# Side-chain replacements in a minibinder for FliS

A helical protein surface that mixes aromatic, aliphatic and charged side chains poses a problem of balance. A binder can gain by shielding nonpolar groups from water, but it pays for any charge it buries without a partner and for any atom that does not fit. Here the surface belongs to the flagellar secretion chaperone FliS from a Poribacteria bacterium, and the binder is a three-helix protein of 74 residues.

Target sequence: MQNSNDPSQLYSTVQTETSTDLTLVLMAYDGIVRNLQNVLDESDEIGPEERIEWINNELINAQQIVDVLIDGLNFDEGEVSLKLESFYQFIRTQLIHASVNQDMEKVKDVLQLIEKVKAFWELPRTESAGSDPVEPESSPSVDSLR

Starting binder sequence: SLQERKMAEAIRTRTEFKATINRMFELDGLLDDEEAKKERATLLGLVDDLDSRVMAIIRNGGSSVLMEKLVRIL

Predicted starting complex, target first:
Amino acid sequence: MQNSNDPSQLYSTVQTETSTDLTLVLMAYDGIVRNLQNVLDESDEIGPEERIEWINNELINAQQIVDVLIDGLNFDEGEVSLKLESFYQFIRTQLIHASVNQDMEKVKDVLQLIEKVKAFWELPRTESAGSDPVEPESSPSVDSLR
Amino acid sequence: SLQERKMAEAIRTRTEFKATINRMFELDGLLDDEEAKKERATLLGLVDDLDSRVMAIIRNGGSSVLMEKLVRIL
Repeated sequence: MQNSNDPSQLYSTVQTETSTDLTLVLMAYDGIVRNLQNVLDESDEIGPEERIEWINNELINAQQIVDVLIDGLNFDEGEVSLKLESFYQFIRTQLIHASVNQDMEKVKDVLQLIEKVKAFWELPRTESAGSDPVEPESSPSVDSLR
Repeated sequence: SLQERKMAEAIRTRTEFKATINRMFELDGLLDDEEAKKERATLLGLVDDLDSRVMAIIRNGGSSVLMEKLVRIL
């Protein structure tokens, strides 16, 4: 295919309508963030006898989103895909560890890692080499979909 | 000034990511574990790659192709 390096080939054969694949990936990251933030902010509001199960369900939801991100990787894009898979596998393992040990500090650390990677993806595409102006909305369109 | 703030943010993000990775390995007692050392190095290498590419994109008007590839990897 003449566009074998086309970014649309990295995630799913799902058609890219008006949303970019960046939008879909950032929505996945936001889902993970929401699950982890729920655990940190709301677990004390859950009855003590149901709290562990509720926490584990939130962490399972986050793991499922991580699995979607792994399944969507295209390894024909070289070493970055392998390193990203390693990162996602690490996150998955840490979420399992947090669930088994009810380790809220681990949840905080995972949340920070996810947010830092998300920040790299959210950096706006800037103009090409030089100082060419770009459209006023250089930020990713995902912000407008949230 | 906007470009300077984006560069400072990227540097801070990389630094905080590395600190968090190192803290997590230290708290789990894994700094000296041979298998964990490899995993830790891979994770730090990812951040160095992303930081390098993000900084290049910011400073040079960035290749939208490269950013699209990073997005597609996700």

All structures and binding outcomes here are computed predictions, not measurements. Each variant is made from, and compared with, the best design so far, called the baseline.

1. With isoleucine in place of Ala10, lysine in place of Leu43 and glycine in place of Leu50, the variant ranks far lower and is discarded. No reliable complex is predicted. In the baseline's second helix, Leu43 lies against target Phe87 and Phe90, and Leu50 against target Phe120 and Trp121; Ala10 has no consistent partner. Lysine brings charge to an aromatic patch, while glycine removes a side chain and tends to weaken helices. Either could explain the loss.

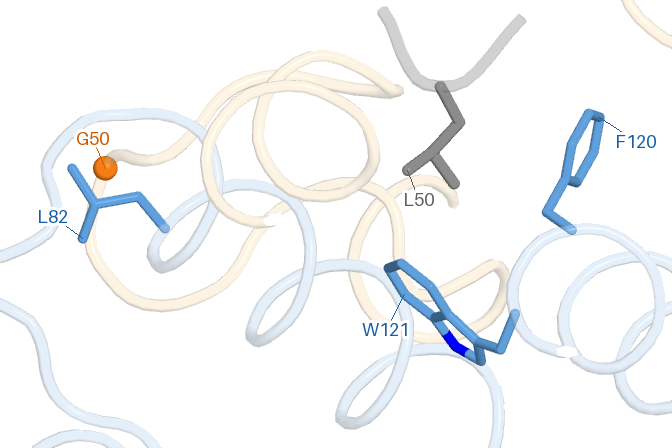
Glycine (orange) in place of Leu50 (gray), overlaid on the baseline pose, with target Leu82, Phe120 and Trp121 in blue. These views use one predicted model apiece and draw its polar contacts as dashes; only those that persist from model to model count as bonds in the text.

2. Isoleucine in place of Thr13 and phenylalanine in place of Leu46 raise predicted affinity, and both enter the baseline. On the first helix, Ile13 keeps threonine's contacts with target Lys116 and Phe120 and adds Ala119 and Leu123. Phe46 retains target Lys83, Leu84 and Phe87 and also reaches Val117. The binder shifts, bringing its Ala10 against target Phe120. Broader nonpolar coverage probably helps, although neither replacement can be credited alone.

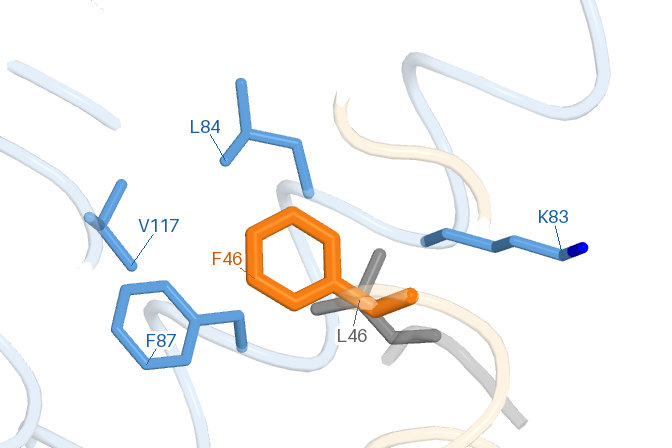
Phenylalanine in place of Leu46, with target Lys83, Leu84, Phe87 and Val117.

3. Histidine in place of Arg14, on the first helix, is predicted to be damaging, so arginine stays. Arg14 rests against target Phe120, whereas histidine makes no lasting contact. The shorter, stiffer side chain probably cannot span the distance to the ring.

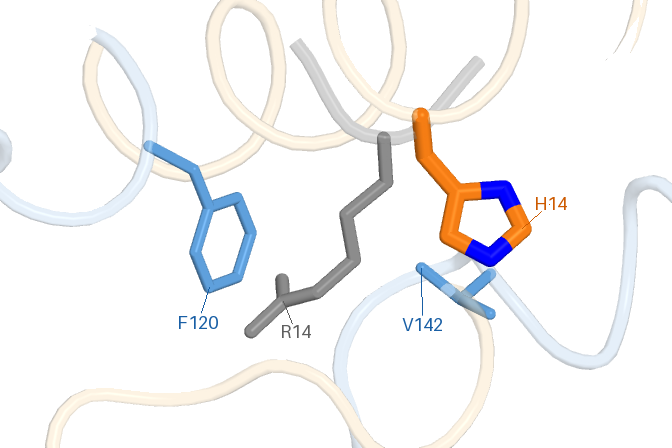
Histidine in place of Arg14, with target Phe120 and Val142.

4. Lysine in place of Arg14 leaves computed binding about level, and the baseline stands. Lysine preserves the contact with target Phe120, and binder Leu50 picks up target Val117. Taken with the histidine result, this suggests that position 14 suits a long, flexible, positive side chain without specifically requiring arginine.

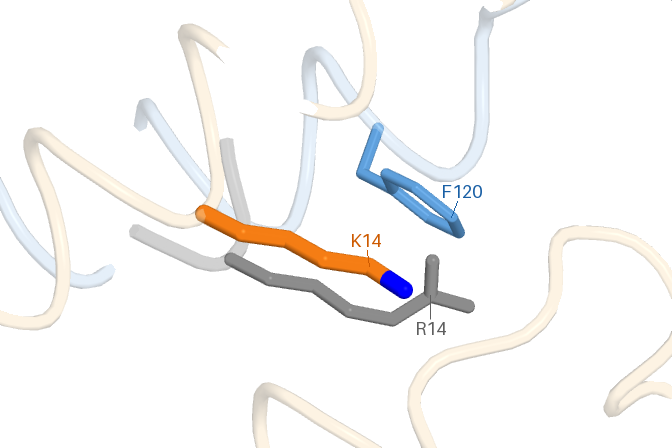
Lysine in place of Arg14, with target Phe120.

5. With histidine in place of Met24 and tryptophan in place of Val54, predicted affinity falls sharply, and neither is kept. Met24, on the first helix, fits among target Phe90, Gln94, Asp109 and Leu113. Histidine hydrogen-bonds to Gln94 and meets target Lys106, but leaves Asp109 and Leu113. On the second helix, Trp54 adds target Val80 to valine's contact with Trp121. The binder moves, and its Ile21 loses target Phe90. The new contacts apparently fail to repay the disturbed packing.

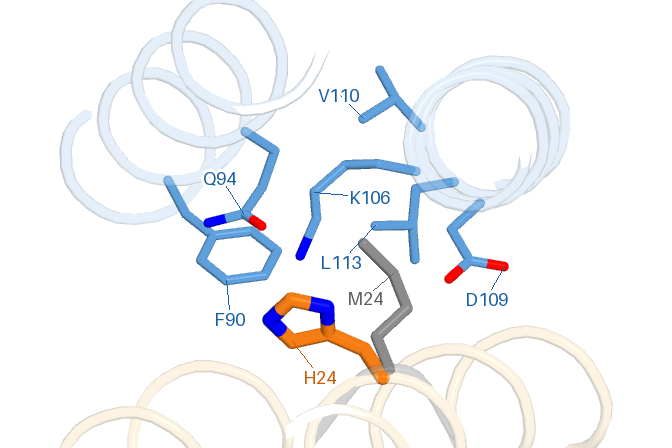
Histidine in place of Met24, with target Phe90, Gln94, Lys106, Asp109 and Leu113.

6. Leucine in place of Ile13, isoleucine in place of Arg23 and glutamate in place of Lys69 send computed binding far down. The variant has no dependable pose and is dropped. In the baseline, Arg23 pairs with target Glu105 and Asp109, and Lys69, on the third helix, with target Asp71. Isoleucine cannot form a salt bridge, and glutamate may repel the aspartate. Reshaping position 13 beside target Phe120 could add to the cost.

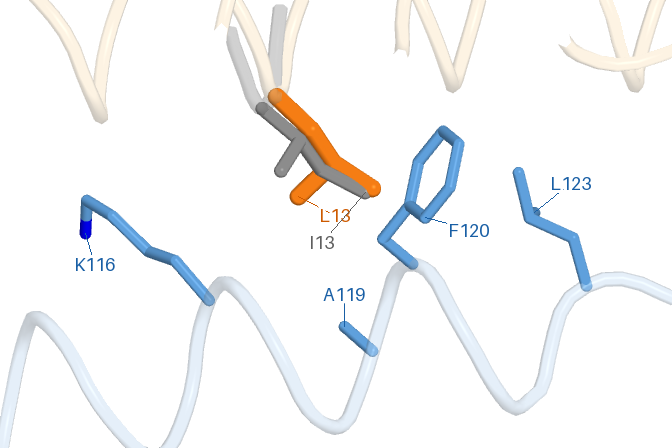
Leucine in place of Ile13, with target Lys116, Ala119, Phe120 and Leu123.

7. A variant with methionine in place of Ile13 and tryptophan in place of Phe46 ranks much lower and is set aside. Its placement on FliS is uncertain. Both positions remain hydrophobic, so shape is the likelier difficulty. Tryptophan may overfill the space among target Lys83, Leu84, Phe87 and Val117, and flexible methionine may cover target Phe120 less snugly than isoleucine does.

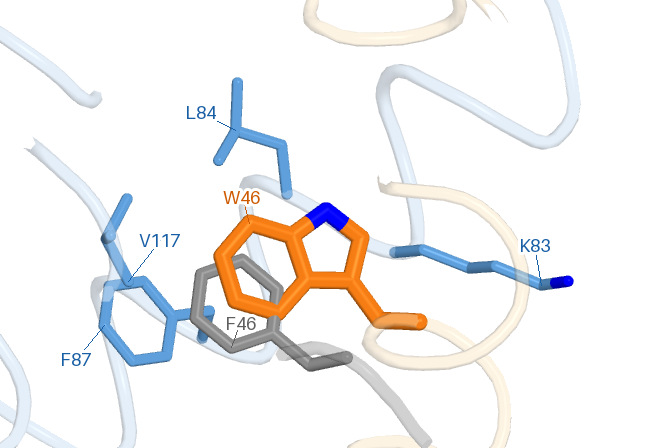
Tryptophan in place of Phe46, with target Lys83, Leu84, Phe87 and Val117.

8. Aspartate in place of Glu9, leucine in place of Ile13 and arginine in place of Glu16 are together predicted to be very damaging, and the baseline is retained. Along the first helix, the shorter Asp9 nearly loses target Leu123, while Leu13 keeps target Ala119 and Phe120 but releases Lys116 and Leu123. Arg16 puts a like charge where glutamate forms a salt bridge with target Lys116. These losses may combine to loosen the helix's hold.

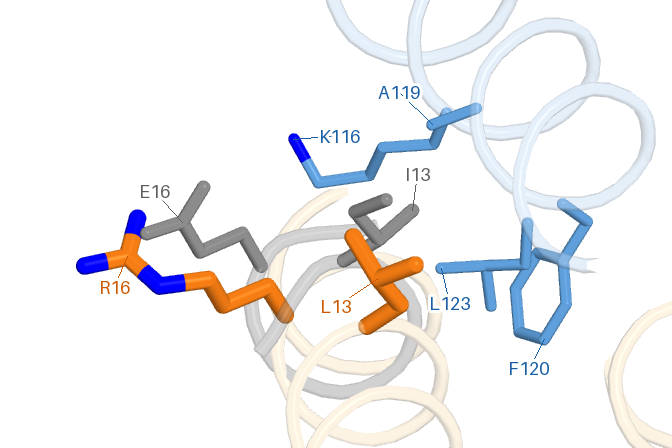
Leucine in place of Ile13 and arginine in place of Glu16, with target Lys116, Ala119, Phe120 and Leu123.

9. With arginine in place of Lys6, valine in place of Ile58 and histidine in place of Lys69, predicted affinity hardly moves, and none is adopted. Arg6 still touches target Pro124. Val58, on the second helix, keeps target Asp21 but loses Val25, and His69 keeps target Val68 without the salt bridge to Asp71. That bridge therefore seems dispensable, at least in this combination.

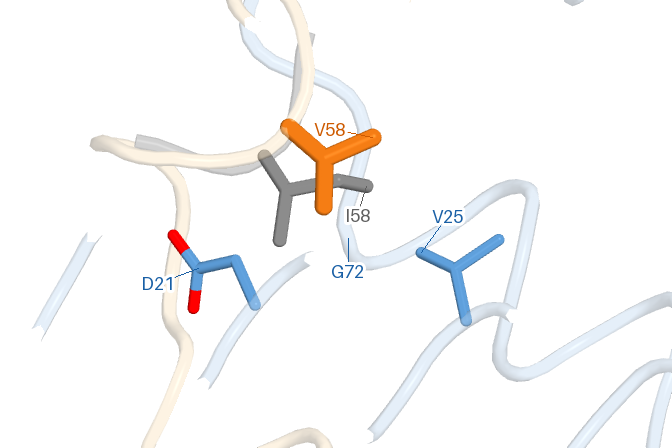
Valine in place of Ile58, with target Asp21, Val25 and Gly72.

10. Glutamate in place of Gln3 and isoleucine in place of Leu74 are predicted to be tolerated, with no gain to carry forward. Gln3 has no regular partner, and Glu3 only grazes target Thr126. At the opposite terminus, Leu74 lies against target Met27 and Ile65, whereas isoleucine merely brushes Met27. Binder Lys6 gains a hydrogen bond to the backbone of target Pro124. The chain ends may contribute little, or these small changes may cancel.

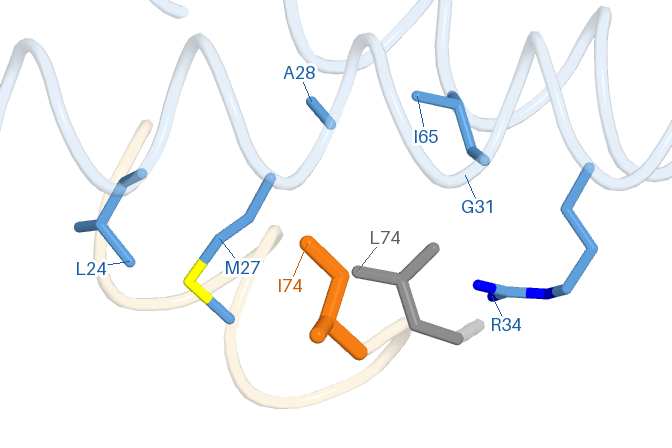
Isoleucine in place of Leu74, with target Met27, Ile65 and their neighbors.

11. Valine in place of Met24, tryptophan in place of Phe46 and phenylalanine in place of Lys69 cause a steep fall in predicted affinity and are rejected. No convincing complex emerges. Valine is probably too short to bridge target Phe90 and Leu113 as methionine does, and Phe69 cannot pair with target Asp71. Trp46 also appears in variant 7, which casts suspicion on it without isolating its effect.

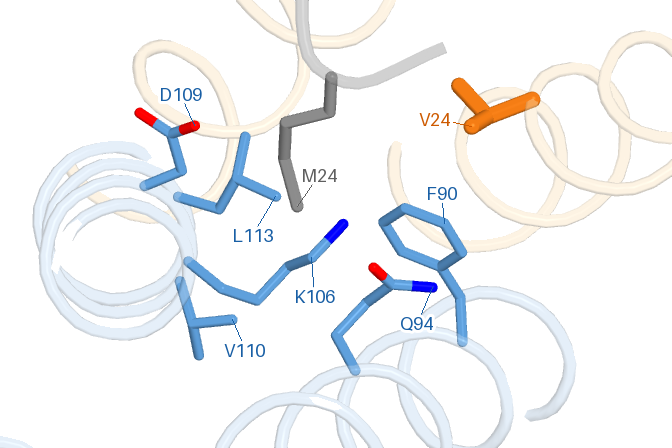
Valine in place of Met24, overlaid on the baseline pose, with target Phe90, Gln94, Asp109 and Leu113.

12. With isoleucine in place of Thr20, glutamine in place of Arg53 and valine in place of Ile57, computed binding goes up, and all three join the baseline. On the first helix, Ile20 trades a hydrogen bond to target Gln112 for packing, while staying against target Asp109 and Leu113. On the second, Gln53 engages where arginine does not, touching target Val80 and Trp121 and hydrogen-bonding to the Val80 backbone. As the binder resettles, position 57 moves from target Asn74 and Val80 to Leu22, Val25 and Trp121. Better enclosure of that tryptophan is a plausible benefit, but the credit belongs to the set.

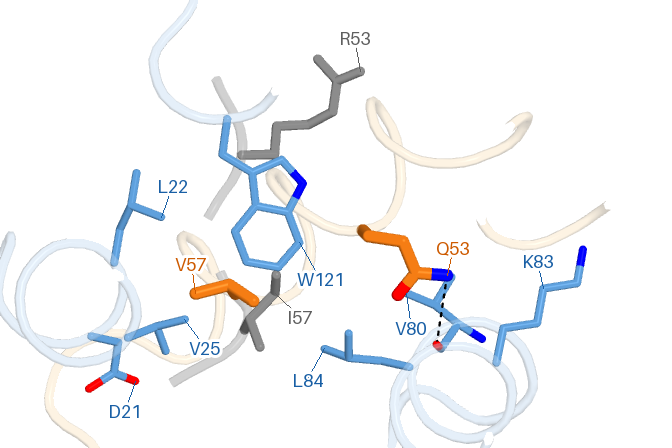
Valine in place of Ile57 and glutamine in place of Arg53, with target Leu22, Val25, Val80 and Trp121.

13. Arginine in place of Leu43, serine in place of Asn60 and asparagine in place of Leu66 give a variant that ranks far lower and is not kept. It cannot be positioned with confidence. In the baseline, Asn60 touches target Asn74, and Leu66 meets target Val68 and Gly72. As in variant 1, a charge replaces the leucine covering target Phe87 and Phe90. This is a likely penalty, though the polar replacement on the third helix may also matter.

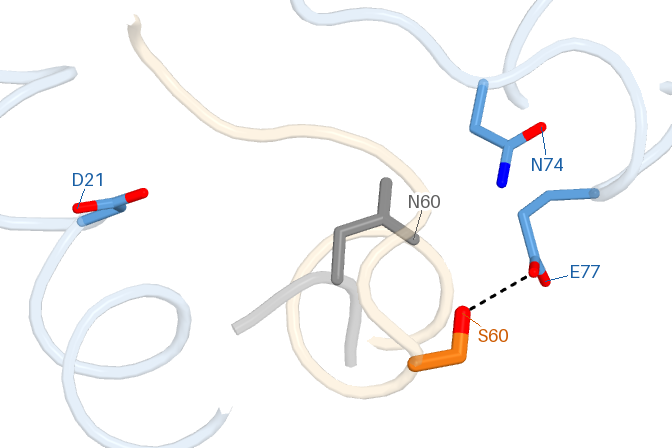
Serine in place of Asn60, with target Asp21, Asn74 and Glu77.

14. Leucine in place of both Arg23 and Phe46 is predicted to be severely damaging, so the baseline holds. No trustworthy pose is found. The first replacement removes a salt bridge to target Asp109, and the second removes the ring lying against target Phe87 and Val117. Because the starting design docks with Leu46, and variant 6 also lacks Arg23, the lost charge is a reasonable suspect.

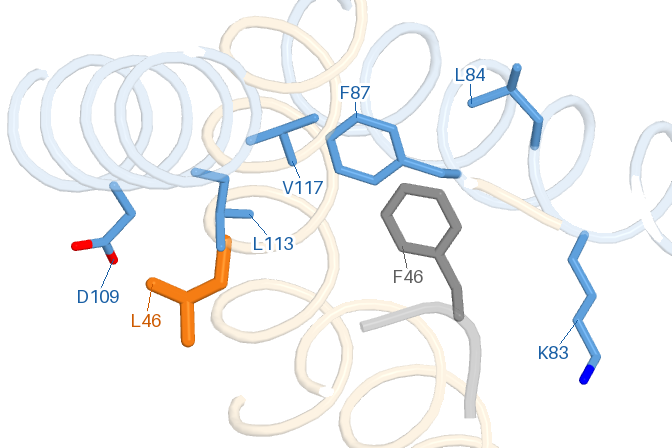
Leucine in place of Phe46, overlaid on the baseline pose, with target Lys83, Leu84, Phe87 and Val117.

15. With methionine in place of Arg14 and tryptophan in place of Phe17, computed binding goes down steeply, and both are discarded. Met14 still meets target Phe120. Trp17, in the middle of the first helix, keeps target Phe87, Leu113 and Val117 and adds Lys116. However, the binder shifts: its Phe46 and Leu50 lose target Val117, and Leu50 loses a backbone hydrogen bond with target Trp121. The larger ring may be levering the second helix away.

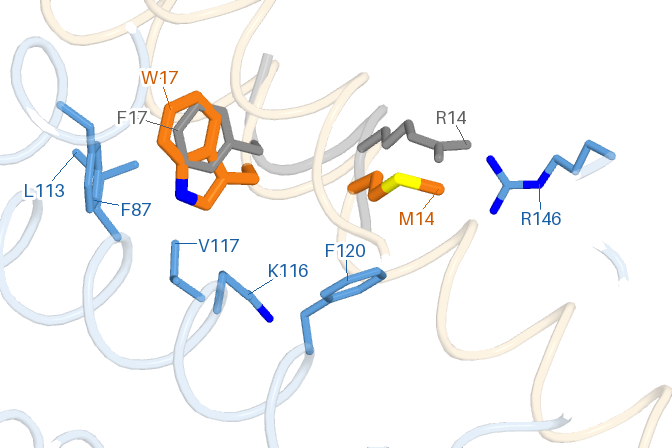
Tryptophan in place of Phe17 and methionine in place of Arg14, with target Phe87, Leu113, Lys116, Val117 and Phe120.

16. Histidine in place of Phe17, tyrosine in place of Glu39 and lysine in place of Leu50 greatly lower predicted affinity. The variant lacks a well-defined pose and goes no further. Glu39 only skims target Phe90, but Phe17 covers target Phe87, Leu113 and Val117, and Leu50 covers target Val117, Phe120 and Trp121. Polar groups at these last two positions would probably shed water without finding compensating partners.

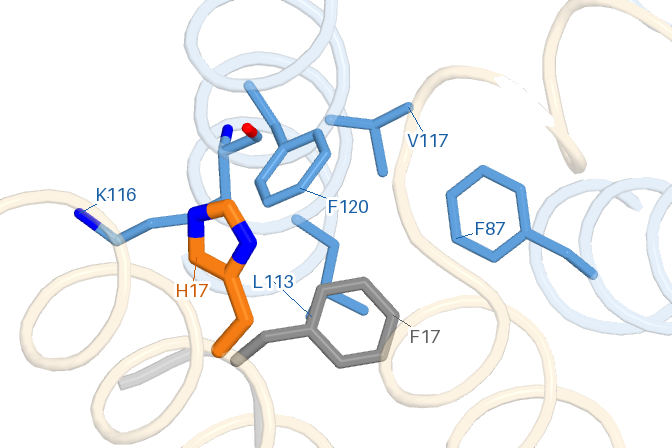
Histidine in place of Phe17, overlaid on the baseline pose, with target Phe87, Leu113, Val117 and Phe120.

17. Tyrosine in place of Gly45, on the second helix, ranks about level with the baseline, which keeps glycine. Either residue makes only glancing contact with target Lys83, so the ring probably remains largely in solvent. Binder Gln53 loses its hydrogen bond to the backbone of target Val80 without evident net cost.

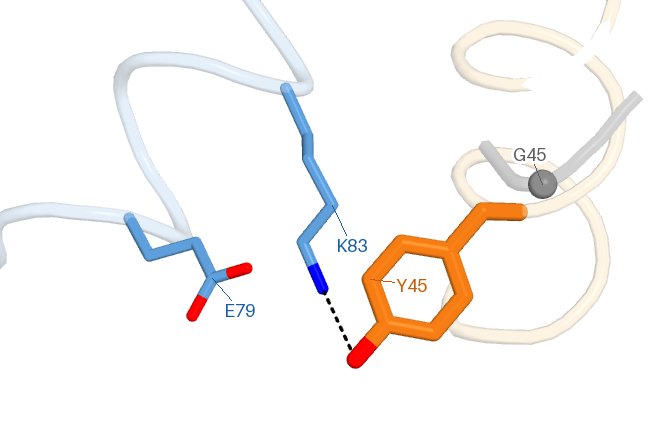
Tyrosine in place of Gly45, with target Glu79 and Lys83.

18. Tyrosine in place of Asp51 is predicted to be advantageous and becomes part of the baseline. Both side chains reach target Phe120 from the second helix, but an aromatic ring is presumably a better neighbor for it than a carboxylate. The pose also adjusts. Binder Lys6 leaves target Pro124 for Leu123 and a hydrogen bond to the Thr126 backbone, binder Phe17 regains target Lys116, and binder Ala10 and Arg14 release target Phe120.

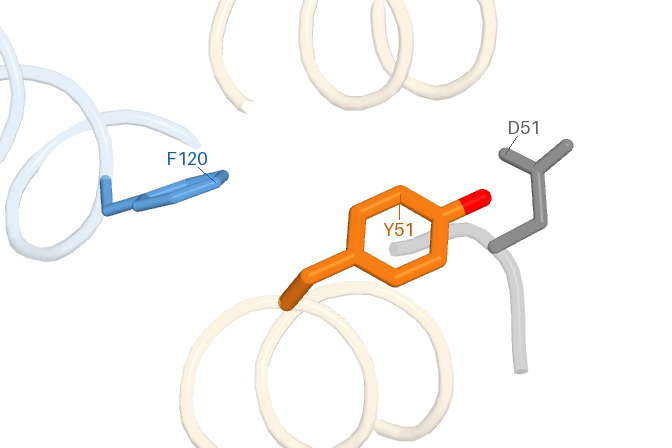
Tyrosine in place of Asp51, with target Phe120 and the earlier binder overlaid on the variant's pose.

19. With tryptophan in place of Asp49 and histidine in place of Ile73, computed binding is essentially unchanged, and neither is taken up. Position 49 exchanges a salt bridge to target Lys83 for packing against that lysine and target Val80. On the third helix, His73 keeps Val80 but trades target Trp121 for Glu77, while binder Arg72 loses its packing against Glu77. Gains and losses appear to balance.

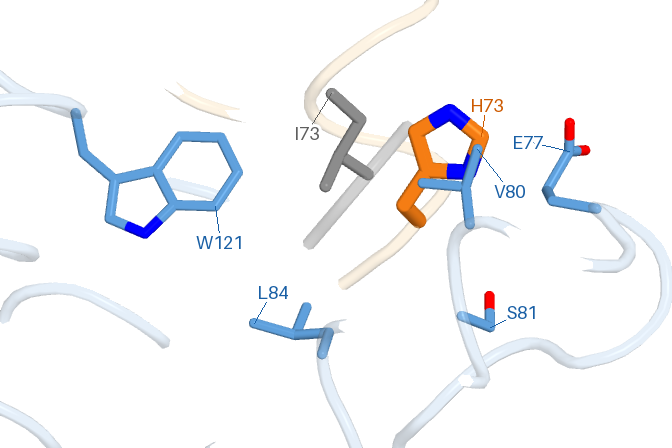
Histidine in place of Ile73, with target Glu77, Val80 and Trp121.

The best design is variant 18, which carries Ile13, Ile20, Phe46, Tyr51, Gln53 and Val57. It ranks far higher than the starting design, and its interface is predicted with confidence.

Final binder sequence: SLQERKMAEAIRIRTEFKAIINRMFELDGLLDDEEAKKERATLLGFVDDLYSQVMAVIRNGGSSVLMEKLVRIL

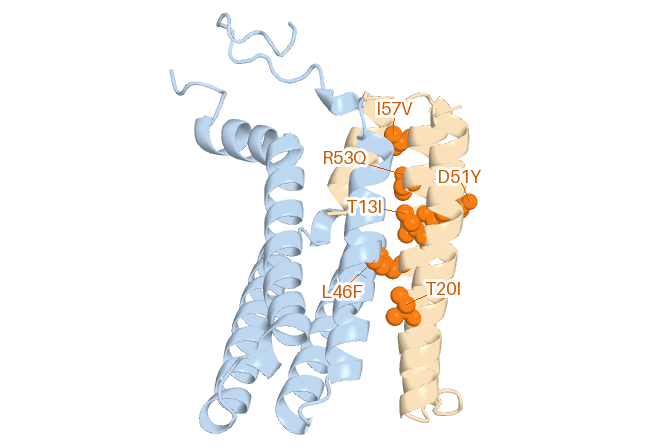
The final complex, with the target pale blue, the binder pale orange and the side chains that differ from the start as orange spheres.

The predictions favor a binder whose first two helices lay a well-fitted nonpolar face over target Phe87, Phe90, Leu113, Val117, Phe120 and Trp121. The first helix supplies branched aliphatic side chains at 13 and 20, phenylalanine at 17 and a long methionine at 24. The second supplies leucines at 43 and 50, phenylalanine at 46 and tyrosine at 51. Only the gain from Tyr51 is isolated by a single replacement; the other preferences on this face are inferred from combinations.

Around that face, the predictions favor keeping complementary charges, especially binder Glu16 opposite target Lys116 and binder Arg23 opposite target Asp109. Where position 14 reaches target Phe120, arginine or lysine is preferred to histidine. The binder's termini and positions 45, 49 and 73 appear more permissive. The changes to avoid, on the evidence of the low-ranking combinations, are charged or polar groups at 17, 24, 43 and 50, shortened side chains at 24 and 50, leucine or methionine at 13, and tryptophan at 17, 46 or 54. Added hydrophobic bulk seems to raise predicted affinity only when it meets the target and lets both helices stay seated.